# Designing a minibinder against Penicillium translationally-controlled tumor protein

The target is a translationally-controlled tumor protein homolog from Penicillium, possibly a single domain of it.

Target sequence: MIIYTDIISGDEILSDAYDIKESKDCPILWETDCRKYSKKVGEDFELAGANPSAEDAADDDNGEAEMVMVHDIEDQFRLHWLKTEEGMKPSKDAFKAHLKSYIKKVNKALAEKGDEAAVKEFQKHAAAAMKKIIAEYDDYDVLMGQSMTGDAMHVLINFREDGVTPFAIVWKHGLNSMKV

Starting binder, 63 residues: NEEEKEEIIFRYYLLDYRFAQLKYILKRNKNNKGAYPKYSTKELQEMMKKIKEQMEELLEKLQ

Predicted structure:
């Protein structure tokens, strides 16, 4: 099994359990379909708590715990939605600044690893990939890695043309692979 | 000049992005949704204050 980790934050972002494909006409962007499902708010806490009885009678609100819809990649890798209380993501100008900063960091990291082929591929396609993402930004949800590191990869979620299948977009060269 | 102006604007929007991230984290802390907070509420507020101060300094340079 391969875990893909963020080269900047070390956060786990994706794995080879997902059907990863290159984005159309943009080989430095990876895509994978996602699945949404209902999850009880605080389920991770309840799963970790082998001792749930502490809240037994006191939490007798009929088990009508708040339910939320999550993406499978979001839940498995503990990704965090970047949005305000009103459900608004950062402005396009703010996201563009972040993305420019991110691309510079990826270029630096690739150069420091001495992977000349990766540097060439990334640099060849980076401008077009950034232009595509910025043009489509209104369609995306933005997710942060588990550490919520500010200058790291932010995963984008969109829907396929069918309007119902969500998919994630990640940067191929922003990931390290770890065999587990 | 125009190159310096563009750099100031870039840095302003980058800080604005960082502020939005910290604001989200702060909201999680207040709602007890972060069982394992990386930063305390006080630390987040200080980081956000510093960012706003830096953004104000950048705006002054554009005037």
């Amino acid at each position: 099994m391969i875990i893909y980790t963020d080269i900047i934050s070390g956060d786990e972002i994706l794995s080879d359990a997902y059907d990863i494909k290159e984005s159309k006409d943009c080989p430095i962007l990876w895509e994978t379909d996602c699945r949404k499902y209902s999850k009880k708010v605080g389920e991770d806490f309840e799963l970790a708590g082998a001792n749930p009885s502490a809240e037994d009678a006191a939490d007798d609100d009929n088990g009508e715990a708040e339910m939320v819809m999550v993406h499978d990649i979001e839940d498995q890798f503990r990704l965090h939605w970047l949005k305000t209380e009103e459900g608004m993501k950062p402005s396009k100008d703010a996201f563009k600044a972040h993305l420019k900063s991110y691309i510079k960091k990826v270029n630096k990291a690739l150069a420091e690893k001495g992977d000349e082929a990766a540097v060439k591929e990334f640099q060849k396609h980076a401008a077009a990939a950034m232009k595509k993402i910025i043009a489509e930004y209104d369609d995306y949800d933005v997710l942060m890695g588990q550490s919520m590191t500010g200058d790291a990869m932010h995963v984008l979620i969109n829907f396929r043309e069918d309007g119902v299948t969500p998919f994630a977009i990640v940067w191929k060269h922003g990931l390290n692979s770890m065999k587990v | 000049n125009e190159e310096e102006k563009e750099e100031i604007i870039f840095r302003y929007y980058l800080l604005d992005y960082r502020f939005a991230q910290l604001k989200y984290i702060l909201k999680r802390n207040k709602n007890n949704k972060g069982a394992y907070p990386k930063y305390s509420t006080k630390e987040l507020q200080e980081m956000m204050k510093k960012i706003k101060e830096q953004m104000e300094e950048l705006l002054e340079k554009l005037q």

The site spans a target helix (D93 through S101), a strand carrying M144, and loops carrying H80, L82, E85, P90, M148, G150 and H154. The binder lays its first helix across this surface.

All structures here are computed, and every effect on binding is a calculated estimate that nobody has measured. Each trial mutates the incumbent, the best binder so far, and is compared with it.

## Trial 1: Y13E and K33L

Binder Y13 rests against target D93 and A94, while K33 sits in a binder loop with no lasting target contact. The pair is expected to hurt, so the starting design stays.

E13 hydrogen-bonds to the target's A94 backbone but puts its negative charge beside D93, and L33 stays clear of the target. Repulsion or lost ring packing may contribute, though neither mutation is tested alone.

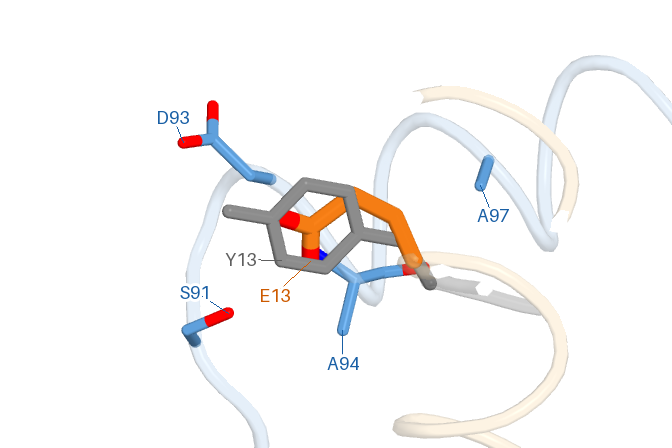
Y13E near target D93, A94 and A97, with the old side chain gray, the new one orange and target residues blue. The close-ups each come from a single predicted structure, whose polar contacts are dashed; only those that persist from model to model count as bonds in the text.

## Trial 2: Q21N and K38Y

Binder Q21 packs against target L82, M144 and G150 and hydrogen-bonds to H154. Loop residue K38 has no consistent partner. By the model, this variant is far less likely to bind, and it is dropped.

It has no reliable placement on the target. Shorter but still polar, asparagine may suit this largely greasy patch poorly, although K38Y could also be responsible.

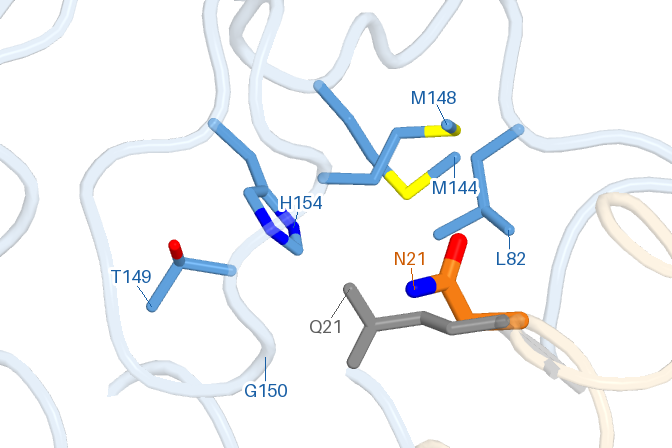
Q21N near target L82, M144, G150 and H154, with the variant superimposed on the earlier pose.

## Trial 3: Y13D

Aspartate replaces the binder tyrosine that lies against target D93 and A94. The change is computed to be strongly unfavorable and is set aside.

The binding pose becomes uncertain. Trading a broad ring for a small acid beside another acid is a plausible cost, at least in this sequence background.

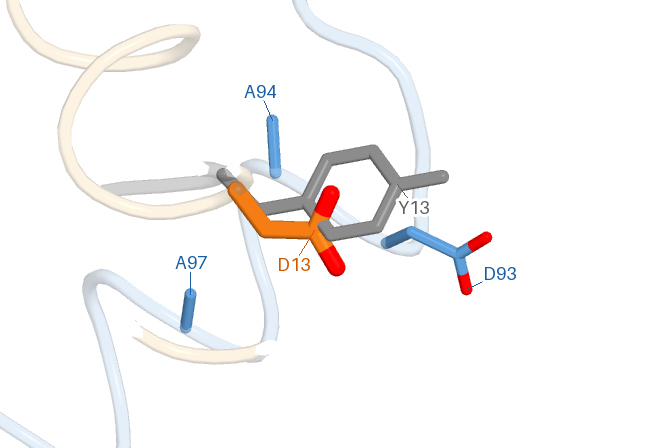
Y13D beside target D93, A94 and A97.

## Trial 4: K27N

Binder K27, farther along the first helix, leans on target E85. The mutation is expected to help, and it enters the incumbent.

N27 keeps that contact and adds a hydrogen bond to E85, while binder Q21 now also packs against target H154. Lysine looks like the natural partner for glutamate, but a short amide may make a better-defined interaction than a long, mobile side chain.

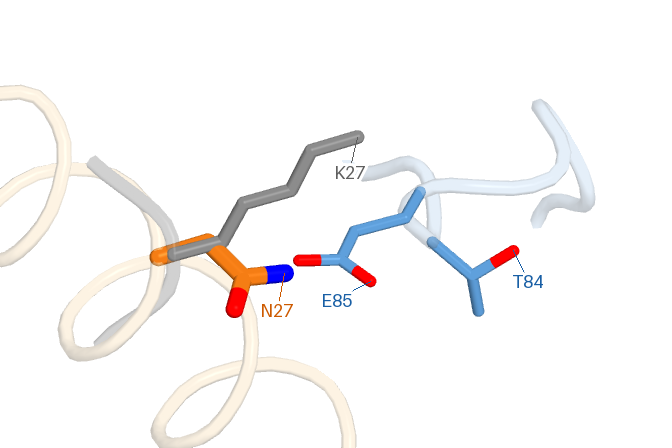
K27N beside target T84 and E85.

## Trial 5: Y13D and R28Y

Binder Y13 still lies on target D93 and A94, and R28 now packs against target H80 and M148. This combination is more likely to bind, by the model, so both mutations join N27.

Y28 keeps the same partners, and an aromatic ring is a reasonable match for histidine and methionine. D13 touches target D93 despite their like charges. Since Y13D fared badly alone, it is tempting to credit R28Y, but that mutation is never isolated and the background now includes N27.

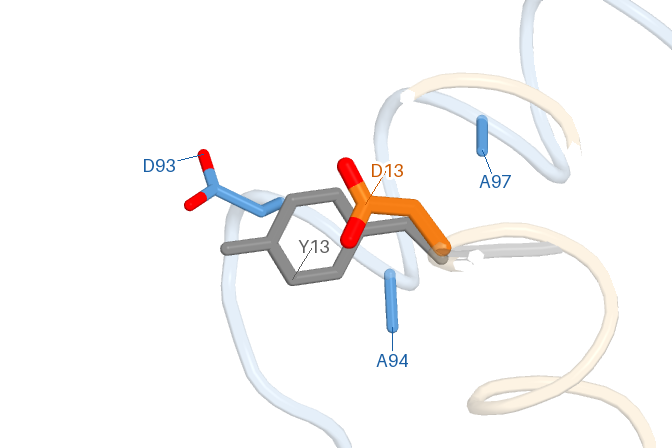
Y13D next to target D93, A94 and A97.

## Trial 6: R18Y and A20K

Binder R18 hydrogen-bonds to target H98 and the G150 backbone and lies against D151. A20 only grazes target L82 and P90. Together the mutations are expected to hurt badly, and neither is kept.

No dependable pose emerges. Tyrosine cannot reproduce arginine's spread of hydrogen-bond donors or its positive charge near D151, and lysine brings charge toward a nonpolar spot. Either could explain the loss.

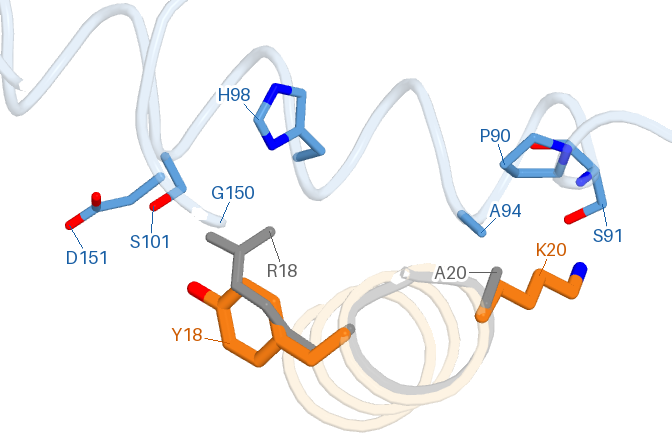
R18Y and A20K overlaid on the earlier pose, with target P90, H98, G150 and D151.

## Trial 7: L14M and Y28F

Binder L14 sits against A97, H98 and S101 on the target helix, and Y28 against target H80 and M148. The model makes this variant much less likely to bind, leaving the incumbent unchanged.

Both swaps look conservative, yet the binder cannot be placed with confidence. Methionine is more flexible than leucine and phenylalanine lacks tyrosine's hydroxyl, but the contacts do not reveal which matters.

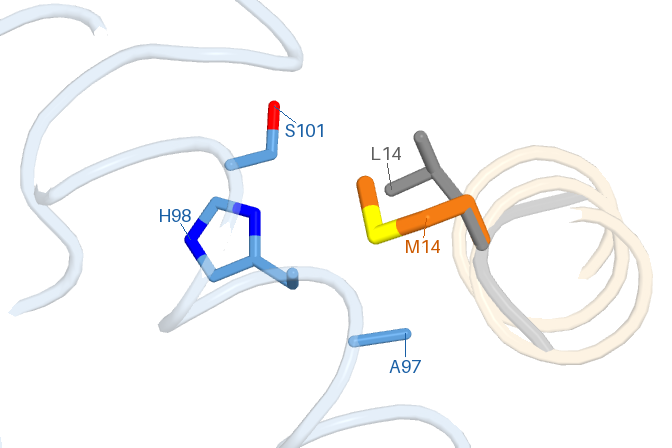
L14M by target A97, H98 and S101, with the variant superimposed on the earlier pose.

## Trial 8: D13N

Binder D13 touches target D93, and asparagine removes the shared charge while keeping nearly the same shape. This is computed to be highly unfavorable, so D13 remains.

The pose is no longer trustworthy. Simple electrostatics would suggest a gain, so repulsion cannot be the whole story at position 13. The contacts leave this result unexplained.

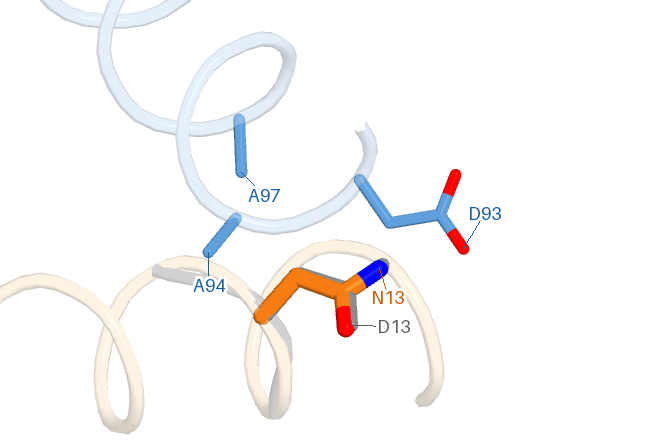
D13N overlaid on the earlier pose, near target D93, A94 and A97.

## Trial 9: N31Y

Binder N31, at the far end of the first helix, just brushes target E85. Tyrosine here is expected to hurt considerably and is not carried forward.

The variant has no well-defined pose. So light a contact hardly accounts for that, and the cause may instead lie in how the binder's helix ends.

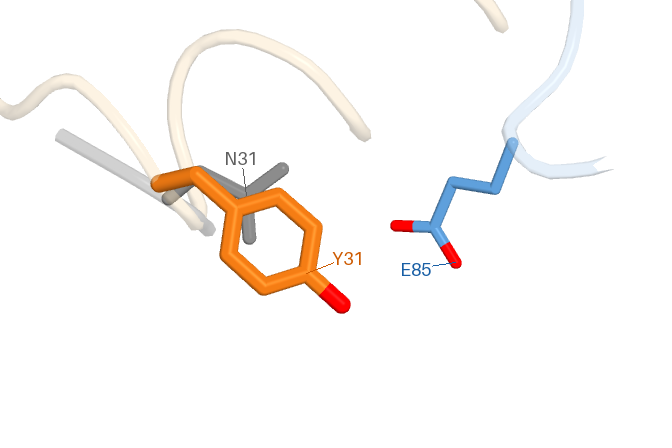
N31Y near target E85, with the variant placed on the earlier pose.

## Trial 10: Q21I

Binder Q21 packs against target L82, M144, G150 and H154, and hydrogen-bonds to H154 and the G150 backbone. The swap is computed to be favorable, and I21 becomes part of the incumbent.

Isoleucine keeps the packing on target L82, M144 and G150 while giving up both hydrogen bonds. The likely lesson is that hydrophobic fit counts for more here than polar bonding, which also agrees with the poor showing of the variant containing Q21N.

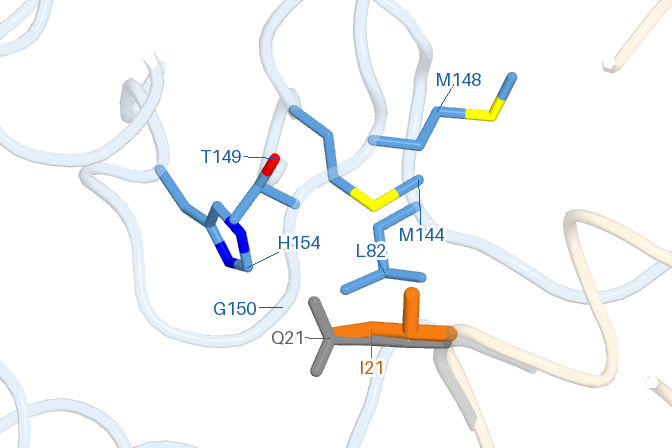
Q21I among target L82, M144, M148, G150 and H154.

## Trial 11: Y17H

Binder Y17 nestles among target L82, P90, A94, F95, H98 and H154, and hydrogen-bonds to H154. With histidine there, the binder is far less likely to bind, by the model, so Y17 stays.

The binder adopts a different pose, in which H17 packs against and hydrogen-bonds to target R78. The smaller, more polar ring probably cannot fill the original pocket, and the new bond does not compensate.

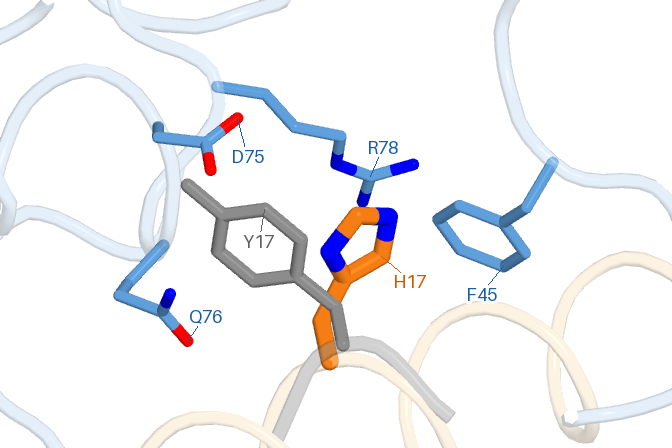
Y17H near target F45, D75, Q76 and R78, with the old binder superimposed on the new pose.

## Trial 12: D13G and Y17H

Binder D13 lies against target D93, and Y17 occupies the pocket around target F95 and H154. The double mutation is expected to hurt severely and is discarded.

Again the pose shifts, with H17 against target R78 and G13 making no persistent contact. Glycine can weaken a helix, but Y17H alone already produces a loss of this kind.

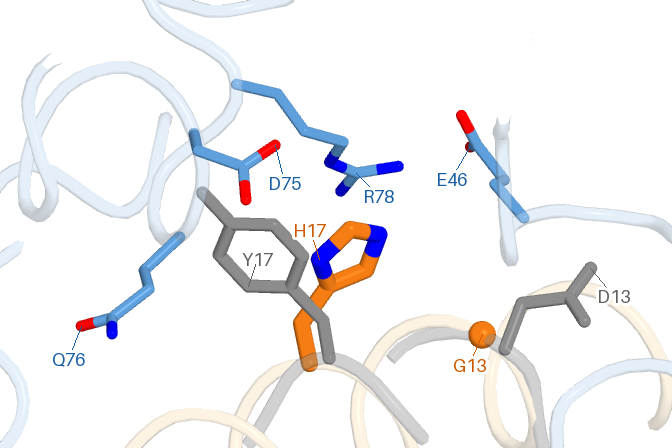
Y17H and D13G with target E46, D75, Q76 and R78, the old binder overlaid on the new pose.

## Trial 13: Y17L

Leucine replaces binder Y17, whose partners include target L82, P90, F95 and H154. The result is computed to be very unfavorable, and the incumbent stands.

L17 also ends up on target R78 in an altered pose. Hydrophobicity alone seems insufficient: the pocket probably needs tyrosine's large ring, its hydrogen bond to H154, or both.

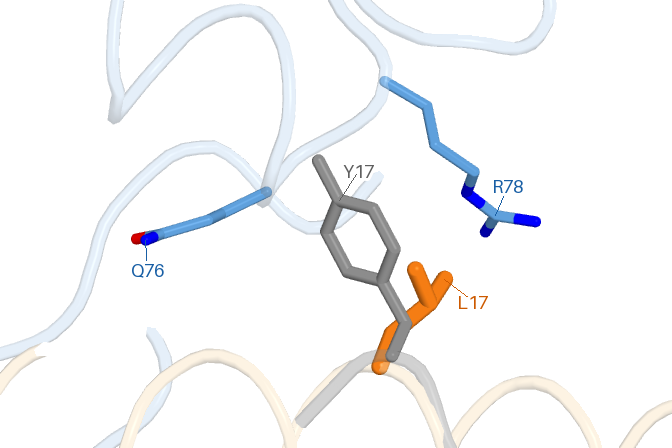
Y17L near target Q76 and R78, with the old binder aligned to the new pose.

## Trial 14: A20I

Binder A20 has only a glancing contact with target L82 and P90. Isoleucine is computed to be roughly neutral, so the incumbent keeps alanine.

I20 packs against target L82, T84 and P90, but binder Y24 loses its contact with target W81. There is room for a larger side chain, though the gain may be offset by that loss nearby.

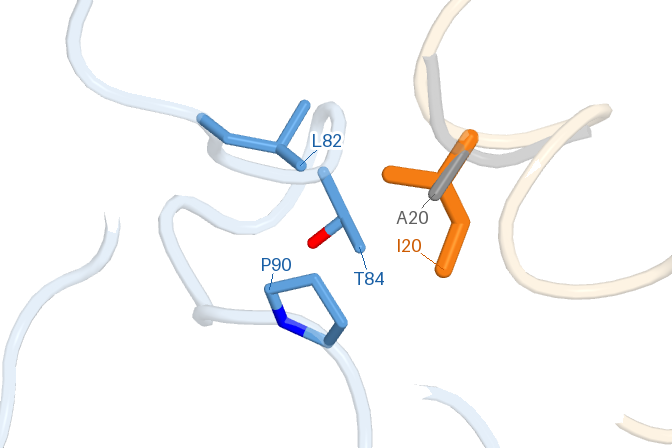
A20I beside target L82, T84 and P90.

## Trial 15: Y17H and N27L

Binder Y17 fills its pocket beside target H154, and N27 rests on target E85. This variant is much less likely to bind, by the model, and neither mutation is retained.

In the changed pose, H17 hydrogen-bonds to target R78 and L27 touches target L47. That resembles the result of Y17H alone, so it says little about leucine at position 27.

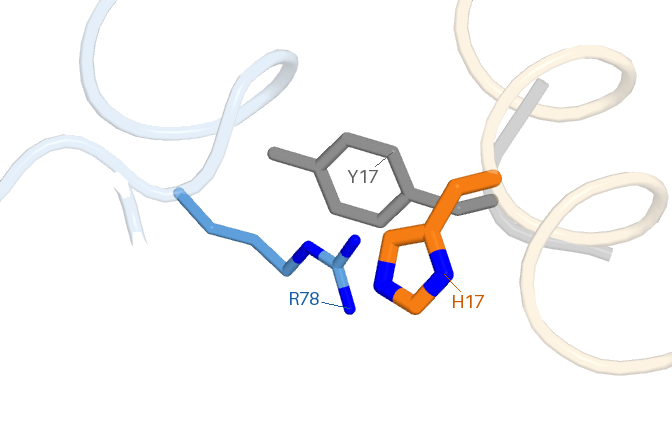
Y17H beside target R78, with the old binder superimposed on the new pose.

## Trial 16: F10Y

Binder F10 lies against A97 and K100 on the target helix. Adding a hydroxyl is expected to make little difference, and F10 stays.

Y10 touches the same residues. The ring presumably does the work, with the hydroxyl gaining no hydrogen bond to the target.

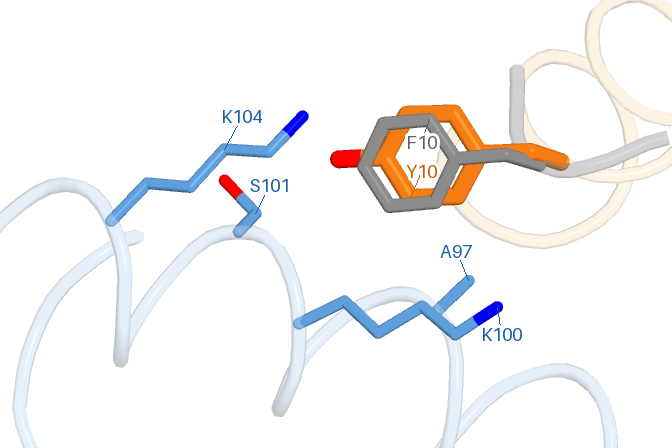
F10Y near target A97, K100, S101 and K104.

## The final design

The best design overall comes from trial 10 and carries Y13D, Q21I, K27N and R28Y. By the model, it is far more likely to bind than the starting design, and its interface is predicted with confidence.

Final binder: NEEEKEEIIFRYDLLDYRFAILKYILNYNKNNKGAYPKYSTKELQEMMKKIKEQMEELLEKLQ

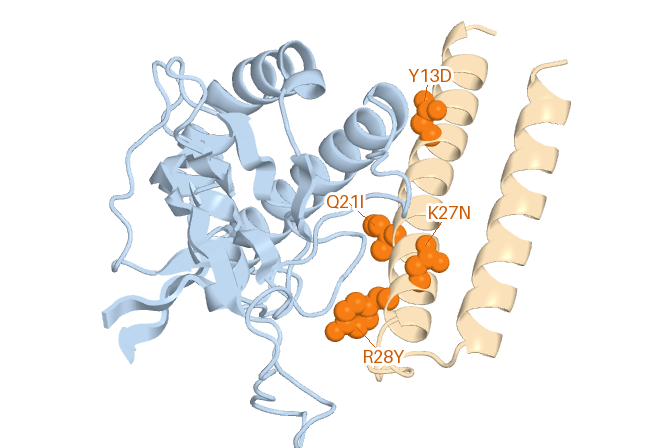
The final complex, with the target pale blue, the binder pale orange and side chains that differ from the start as orange spheres.

## What this target wants from a binder

The predictions favor a helix anchored by tyrosine at binder position 17, filling the pocket around target L82, P90, F95 and H98 and hydrogen-bonding to H154. One turn along, position 21 prefers hydrophobic isoleucine to glutamine against target L82, M144 and G150. Binder Y24, I25, Y28 and loop residue Y36 gather around target M148, with Y24 and Y28 also meeting H80, though their individual contributions are not isolated.

At the edge, the predictions favor asparagine over lysine at binder position 27, beside target E85. Position 10 accepts phenylalanine or tyrosine, and position 20 alanine or isoleucine. Binder L14 against the target helix, and R18 bonding to target H98 and G150, are sensible to keep, although they were changed only in pairs.

The changes to avoid, by the model, are histidine or leucine at binder position 17 and tyrosine at 31. Position 13 depends on context: aspartate is computed to be unfavorable in the starting binder, yet is favored over asparagine once N27 and Y28 are present, so it should not be judged by charge alone.